# Side-chain changes in a minibinder against SarZ

The target was the HTH-type transcriptional regulator SarZ from Bacillota.

Target sequence: MRKFSNFNTSEESFGFVFWQVYTLWSRRIKKELKKYKLTHTQFVILSVIAYLEKSSKFISQSDVSNLSKIDVMTVSTSIKTLVKNGYVIISSSSEDARANALKLSNEGKIVQNNAMKTIENVDTDFFRNANIETNKFLEIMHEILEVNSEDKQ

Starting binder sequence: SEFTREEKKEAIREVIRILREVLEKGTEYSEEALALLYAIAADLEEKAGGQELGLDIIDVVYDAITVVQAGSEEMPAFIRELIAELRKLLRQ

Computed backbone of the complex, before any changes:
């Protein structure tokens, strides 16, 4: 269906086509995450924490929000479940009482690592089967991300 | 303690109602819609977090929050797609 009668079809809208690709990709991710009993949002949060732990001892919910691009209220709400389920640990530092530090529990590291292996297979199937130059596509996406990043300055 | 199929269907119907109101009223309703969607997400996470039955509805509510927050010109089309997905979940 055309988006606007006087200009472009929906097939030419970058935003709409991007949404369609994301939606199809996200559906496959959600389907595969069921066996780990993780939402897509929970998996992303676990993965971002795992990544940030490599270079920082102090990870805030804002750090997770900034890297994942998930809004901070959603991050906060989803983290409560991850803590309740034993995957994420929140601690308060007496030296910095203004912030809570996030880390993965041992169980959180295990489930994130296992889920990541499954998700890497989904990515391979979804993107490489499109018969595209995936390295060039990834390069273009990185350029778009960099130009639109608020942290550029 | 156990999240039920009927509780899931009720949450789906409520999300559909909110999204249809966004379609009808436009961005003037966005702040109220977001408050309601965040409340539903919090309730679902409490009742159904970590349970297989709740995973898909929780993710769809977060997608809805993202779409309403963005408020793009494509928002009506995205909302219609989310409502269609929610209706599929109702039939399960």
């Amino acid at each position: 269906m055309r988006k606007f009668s006087n200009f472009n079809t929906s097939e030419e809208s970058f935003g709409f086509v991007f949404w369609q690709v994301y939606t199809l990709w996200s559906r496959r991710i959600k389907k595969e995450l069921k066996k780990y009993k993780l939402t897509h949002t929970q998996f992303v949060i676990l993965s971002v924490i795992a990544y940030l732990e490599k270079s920082s001892k102090f990870i805030s919910q804002s750090d997770v929000s900034n890297l994942s691009k998930i809004d901070v209220m959603t991050v906060s709400t989803s983290i409560k479940t991850l803590v309740k389920n034993g995957y994420v640990i929140i601690s308060s530092s007496s030296e910095d009482a203004r912030a809570n530090a996030l880390k993965l529990s041992n169980e959180g590291k295990i489930v994130q690592n296992n889920a990541m292996k499954t998700i890497e297979n989904v990515d391979t199937d979804f993107f490489r089967n499109a018969n595209i130059e995936t390295n060039k596509f990834l390069e273009i996406m990185h350029e778009i991300l960099e130009v639109n990043s608020e942290d550029k300055q | 303690s156990e999240f039920t199929r009927e509780e899931k269907k009720e949450a789906i119907r409520e999300v559909i109602r909110i999204l249809r109101e966004v379609l009808e009223k436009g961005t003037e309703y966005s702040e109220e819609a977001l408050a309601l969607l965040y409340a539903i997400a919090a309730d679902l996470e409490e009742k159904a977090g970590g349970q297989e039955l709740g995973l898909d509805i929780i993710d769809v509510v977060y997608d809805a929050i993202t779409v309403v927050q963005a408020g793009s010109e494509e928002m009506p089309a995205f909302i219609r797609e989310l409502i269609a997905e929610l209706r599929k979940l109702l039939r399960q």

All structures and binding outcomes described here were predicted by computation, and none was measured in an experiment.

## The loop after helix 2 and the neighbouring helices

The first design made the changes G50F, I58V and E74Q in the starting binder. Gly50 had only grazed the target, Ile58 had rested on target Thr39, and Glu74 had hydrogen-bonded to target Ser13 and lain against Phe16. Predicted binding was reduced, and the changes were dropped. Phe50 reached target Gln42, Thr81, Leu82, Asn85 and Tyr87, and Val58 still met Thr39. However, Gln74 scarcely engaged, and a backbone hydrogen bond between binder Glu46 and target Lys84 disappeared. These losses may have outweighed the added packing.

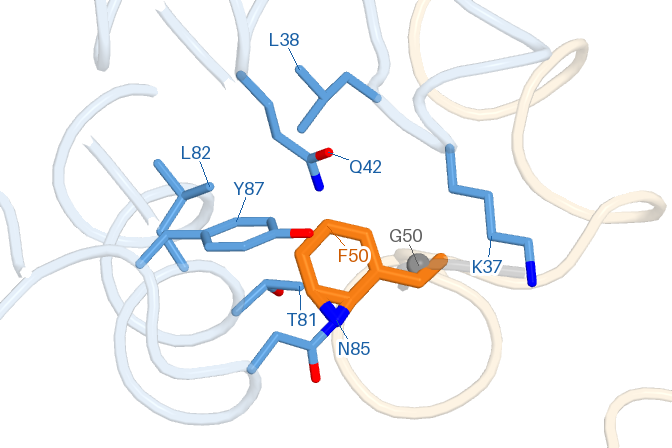
G50F near target Gln42, Thr81, Leu82, Asn85 and Tyr87, with the old side chain gray, the new one orange and target residues blue. The close-ups each come from a single predicted structure, whose polar contacts are dashed; the text follows the consensus of the predictions, so the two can differ.

A41L and A42Y enlarged two alanines that brushed target Thr77, while D63A removed a salt bridge to target Lys30. The design scored far below the parent sequence. No reliable pose emerged, so the cause was uncertain, although crowding near Thr77 and loss of the charge pair were both plausible.

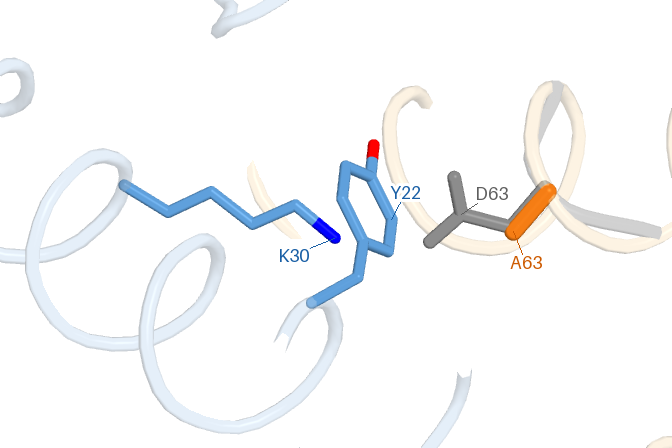
D63A, laid onto the parent's pose, with target Tyr22 and Lys30.

L55F, D59S and Q69N all fell in helix 3. Leu55 had nestled among target Lys34, Lys37, Leu38 and Thr39, and Gln69 had touched target Asp71. Asp59 had met target Lys30 and Thr39 and hydrogen-bonded to the backbone of His40 and Thr41. The modelled interaction got much weaker. Phe55 kept only the two lysines, Ser59 bonded to Lys30 instead of the backbone, and Asn69 made no lasting contact. Binder Ile58 and Leu82 also lost their packing, suggesting a wider loosening of the interface.

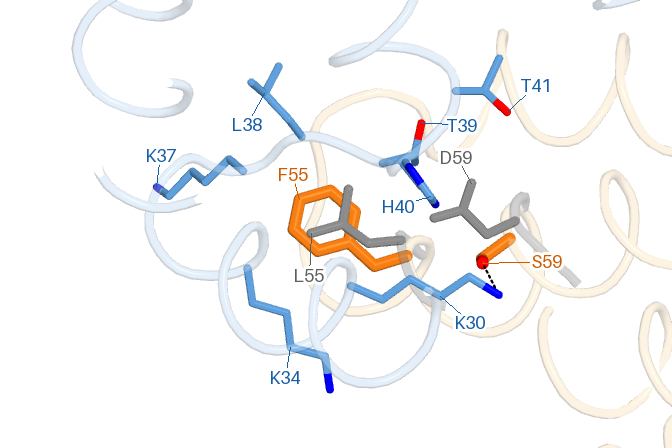
L55F and D59S with target Lys30, Lys34 and Lys37 through Thr41.

## Helix 4 and the aromatic patch

The next design combined Y62N, A77L and F78M. Tyr62 had leaned on target Thr41 and Thr74, Ala77 on target Phe16, and Phe78 on both Phe16 and Trp19. The set was predicted to improve binding, and this design became the parent sequence. Asn62 hydrogen-bonded to Thr41, Leu77 covered Phe16, and Met78 lay against Trp19. Binder Glu74 and Glu81 gained contacts with target Gly15 and Phe16, respectively. A small amide may have suited the threonine hydroxyl, and adaptable nonpolar chains the aromatic rings, but no single change could be credited.

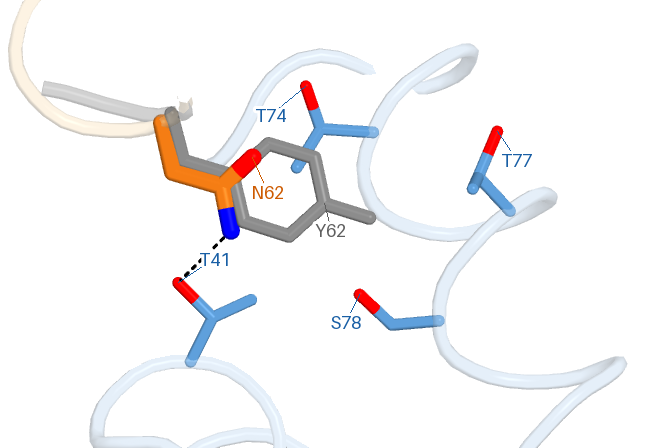
Y62N with target Thr41, Thr74, Thr77 and Ser78.

## Polar contacts of helices 2 and 3

E45S, Q69Y and E81L followed. Glu45 had hydrogen-bonded to target Gln42 and Thr81 while resting on Thr77. Gln69 had met target Asp71, and Glu81 had touched target Phe16 and hydrogen-bonded to Trp19. Predicted binding was sharply reduced. Ser45 retained only Thr81, Tyr69 stayed on Asp71, and Leu81 merely skimmed Trp19. The bond from binder Asn62 to target Thr41 was also lost. Serine was probably too short to span the polar patch, though the other changes may have contributed.

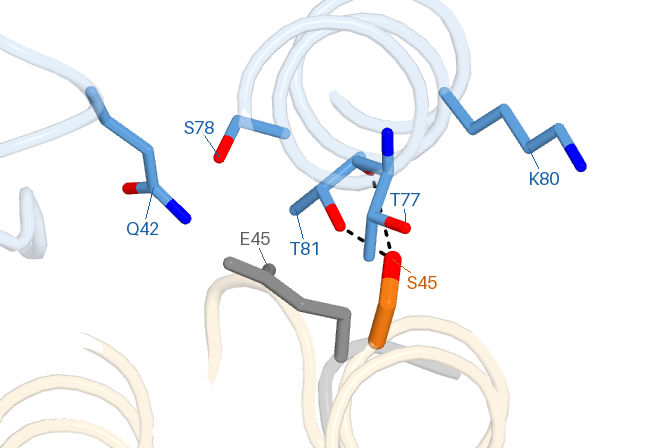
E45S with target Gln42, Thr77, Ser78 and Thr81.

E45N altered the same hydrogen-bonding glutamate, alongside E52I and L55V. Glu52 had grazed target Lys34, and Leu55 had packed between target Lys34 and Thr39. This combination was expected to hurt binding severely. The binder could not be placed with confidence, so no contacts explained the result, but shorter side chains at 45 and 55 may have failed to reach their partners.

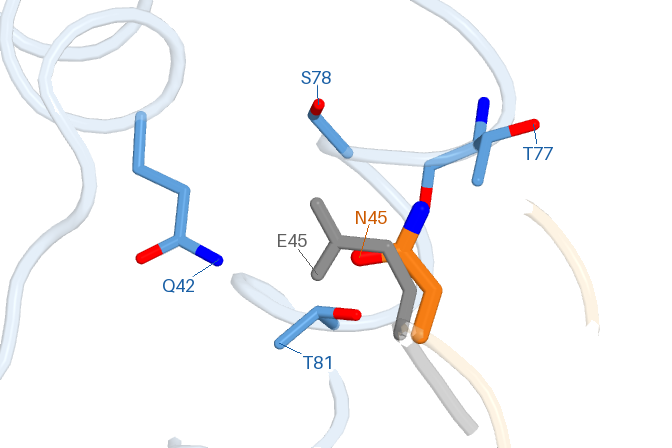
E45N, superimposed on the parent's pose, with target Gln42, Thr77, Ser78 and Thr81.

Another design carried Y38L, L55W and Q69N. Tyr38 had hydrogen-bonded to target Asp71 and lain against Met73, Gln69 had also met Asp71, and Leu55 had occupied its site around target Lys37. It scored well below the parent sequence. Trp55 kept most of leucine's partners, and binder Asp59 gained a bond to the backbone of target Thr41. Neither Leu38 nor Asn69 held Asp71, however, and releasing that residue was a likely cost.

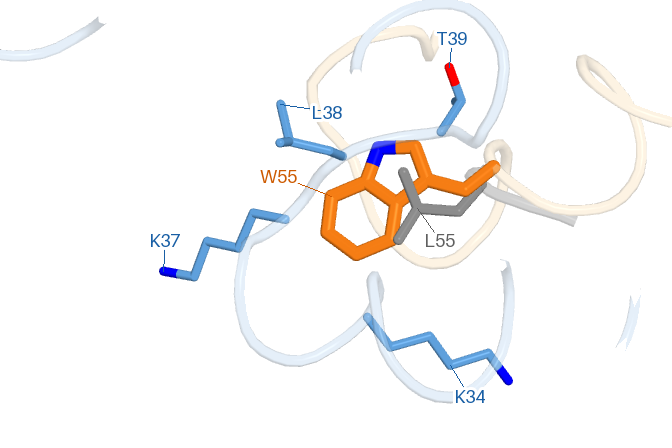
L55W with target Lys34, Lys37, Leu38 and Thr39.

K8L, D59N and E73P were introduced together. Binder Lys8 and Glu73 had made no persistent target contact, whereas Asp59 had touched target Lys30 and Thr39 and bonded to the His40 backbone. The modelled interaction got stronger, and all three changes passed into the parent sequence. Asn59 preserved aspartate's contacts, Leu8 stayed off the target, and Pro73 brushed target Phe7. Binder Asp56 gained a salt bridge to target Lys34, while Leu55 and Glu81 of the binder lost some packing. The bridge, or a loop stiffened by proline, may have helped. A negative charge at 59 appeared dispensable.

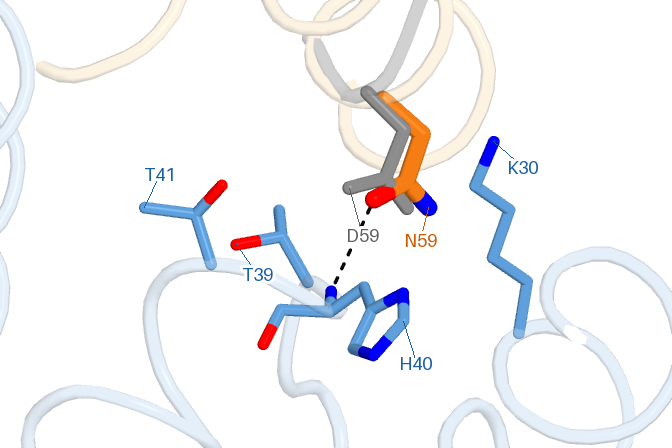
D59N with target Lys30, Thr39, His40 and Thr41.

## Helix 4 and the start of helix 3

L77A, R80Y and E85Q lay along helix 4. Leu77 had contacted target Phe7 and Phe16, Arg80 had lacked a steady partner, and Glu85 had formed a salt bridge with target Arg27. Predicted binding was essentially unchanged, and the parent sequence was retained. Ala77 kept Phe16, Tyr80 found no partner, and Gln85 lost the bridge. Binder Glu81 paired with Arg27 instead, which may have compensated.

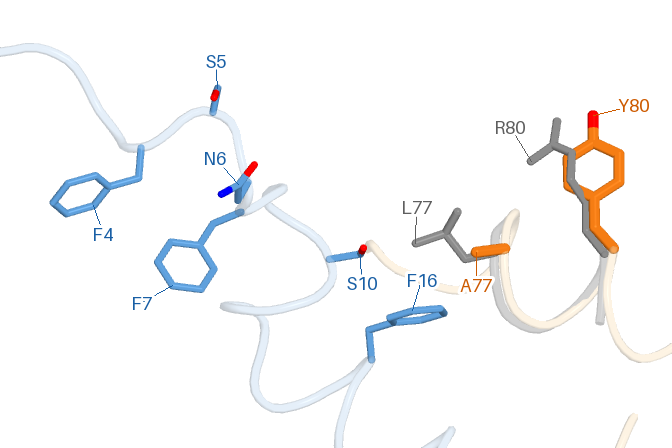
L77A and R80Y with target Phe4, Phe7 and Phe16.

L55F, E74F and L77F introduced three aromatic rings. Leu55 had rested on target Lys37, and Leu77 on target Phe7 and Phe16. Glu74 had bonded to target Ser13 while lying over Gly15 and Phe16. The changes were predicted to impair binding. Phe55 spread onto target Leu38 and Thr39, Phe77 exchanged Phe7 for target Trp19, and Phe74 kept the packing without the hydrogen bond. Extra nonpolar surface apparently did not make up for that polar contact.

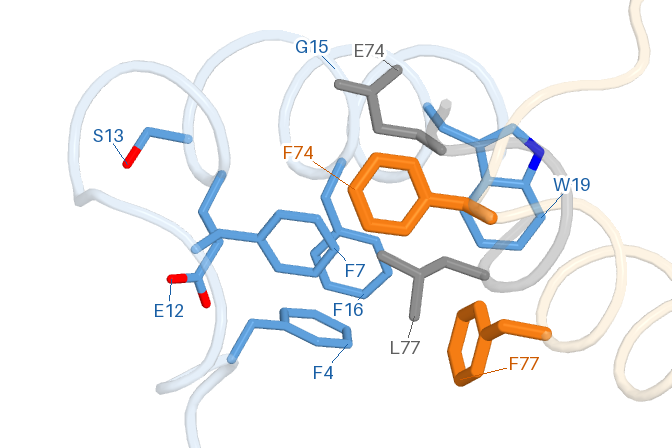
E74F and L77F with target Phe7, Ser13, Gly15, Phe16 and Trp19.

E45Q, L55D and R80N came next. Glu45 had hydrogen-bonded to target Gln42, Ser78 and Thr81, Leu55 had met target Lys37, and Arg80 had been unengaged. The design fell far below the parent sequence in predicted binding. Gln45 kept the same bonds, Asp55 shifted to target Thr39, and Asn80 grazed target Phe4. These contacts did not explain so large a drop, which may have reflected the lost charge at 45 or the cost of stripping water from a carboxylate at 55.

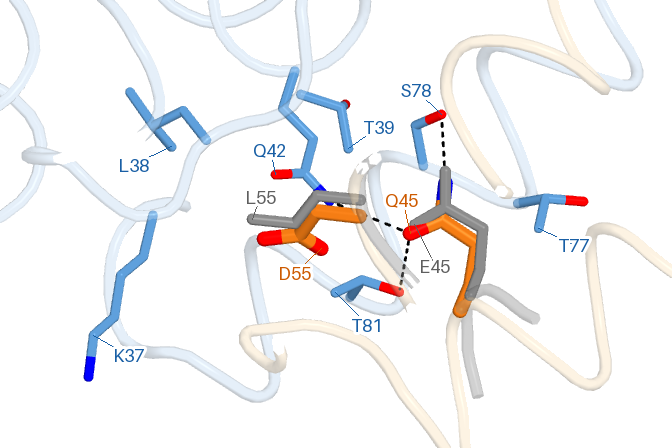
E45Q and L55D with target Lys37, Thr39, Gln42, Ser78 and Thr81.

L55Q, E74V and E81M replaced the leucine on target Lys37, the glutamate bonded to target Ser13, and a glutamate loosely touching target Phe16, Trp19 and Arg27. Predicted binding was reduced. Gln55 bonded to the Lys37 backbone and Met81 settled on Phe16 and Trp19, but Val74 retained only Phe16. Loss of the Ser13 bond was again a plausible cause, although never tested alone.

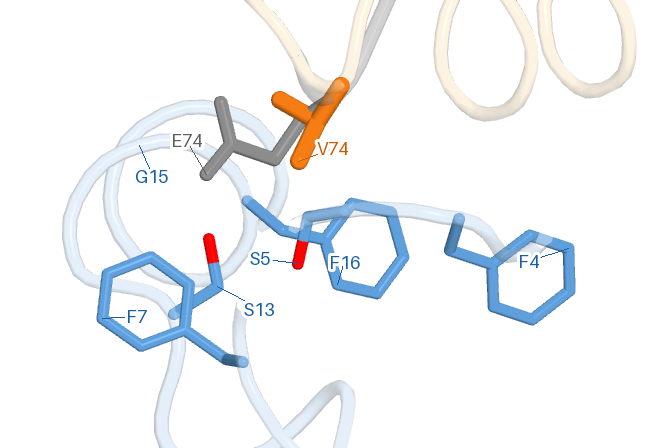
E74V with target Ser13, Gly15 and Phe16.

## The middle of helix 3 and the face of helix 2

A further design combined I58L, N59T and L77E. Ile58 had touched target Thr39, Asn59 had held target Lys30, Thr39 and the His40 backbone, and Leu77 had met target Phe7 and Phe16. The modelled interaction became far weaker. Leu58 kept Thr39, but Thr59 retained only Lys30, and Glu77 lay against target Phe4 and Phe16. The missing bond to the backbone and a charge placed among aromatic rings were both likely penalties.

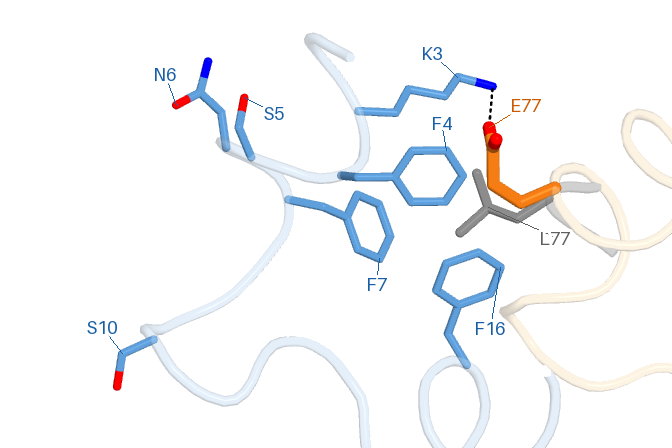
L77E with target Phe4, Phe7 and Phe16.

I58E, N59A and E85K changed the binder's partners for target Thr39, His40 and Arg27, respectively. Together they were predicted to impair binding greatly. Without a dependable pose, explanations remained tentative: Glu58 put a charge at a packing site, the Ala59 side chain could not hydrogen-bond, and Lys85 may have repelled Arg27.

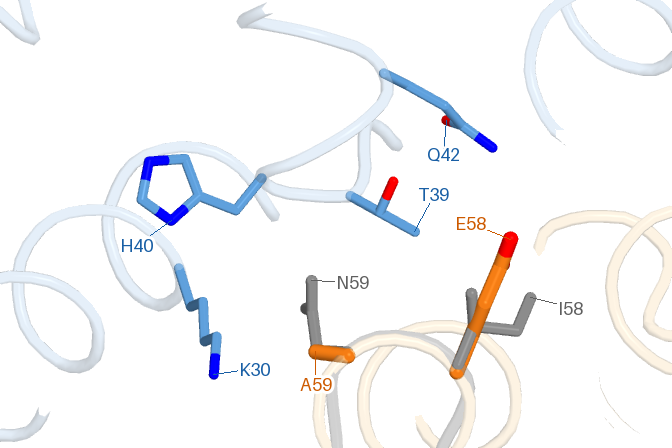
N59A and I58E, laid onto the parent's pose, with target Lys30, Thr39, His40 and Gln42.

Y38R was combined with A41G and G50N. Tyr38 had engaged target Asp71 and Met73, Ala41 had brushed target Thr77, and Gly50 had made no stable contact. The design scored about level with the parent sequence and was not adopted. Arg38 formed a salt bridge with Asp71 and still lay on Met73, while Gly41 and Asn50 hardly engaged. Binder Ile65 gained packing on Asp71, and binder Gln69 a hydrogen bond to it. Arginine's long chain and polar tip seemed able to fill tyrosine's role.

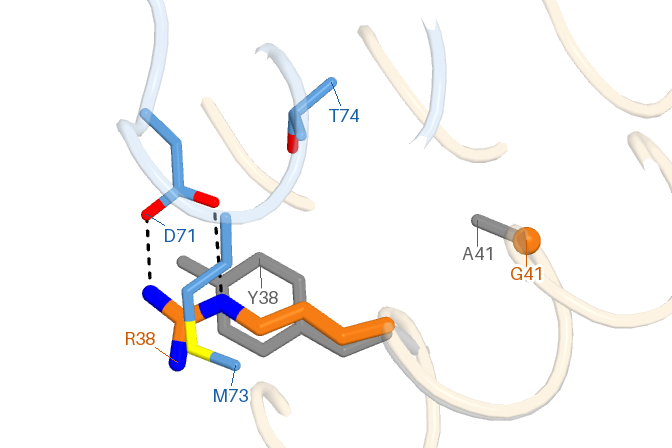
Y38R and A41G with target Asp71, Met73 and Thr74.

## The whole interface

The best design carried K8L, D59N, Y62N, E73P, A77L and F78M. Its predicted binding was far above that of the starting binder, and its interface was modelled with confidence.

Final binder sequence: SEFTREELKEAIREVIRILREVLEKGTEYSEEALALLYAIAADLEEKAGGQELGLDIINVVNDAITVVQAGSPEMPLMIRELIAELRKLLRQ

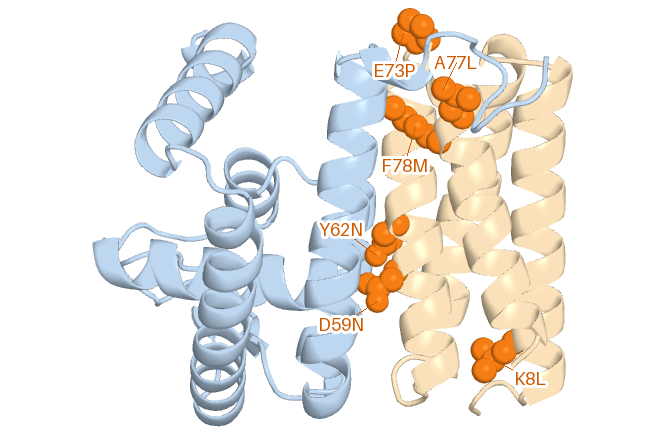
The final complex, with the target pale blue, the binder pale orange and side chains that differ from the start as orange spheres.

Because changes always came in groups, preferences at single positions remained inferences. The predictions favored well-placed polar groups on the binder: glutamate at 45 for target Gln42, Ser78 and Thr81, asparagine or aspartate at 59 for the target His40 backbone, and glutamate at 74 for target Ser13. Tyrosine or arginine at 38 suited target Asp71, and asparagine at 62 suited target Thr41. Acidic residues at binder positions 56, 63 and 85 complemented target Lys34, Lys30 and Arg27.

For packing, the predictions favored moderate nonpolar side chains: Leu55 and Ile58 beside target Lys37 and Thr39, leucine or alanine at 77 on target Phe16, and binder Val67, Met78 and Leu82 around target Trp19. They disfavored designs that shortened residue 45 or 69, gave up the hydrogen bonds made by 59 or 74, placed acids at 55, 58 or 77, or added bulk at 41, 42 or 55. Added packing did not rescue predicted binding in designs that lost the bond to target Ser13.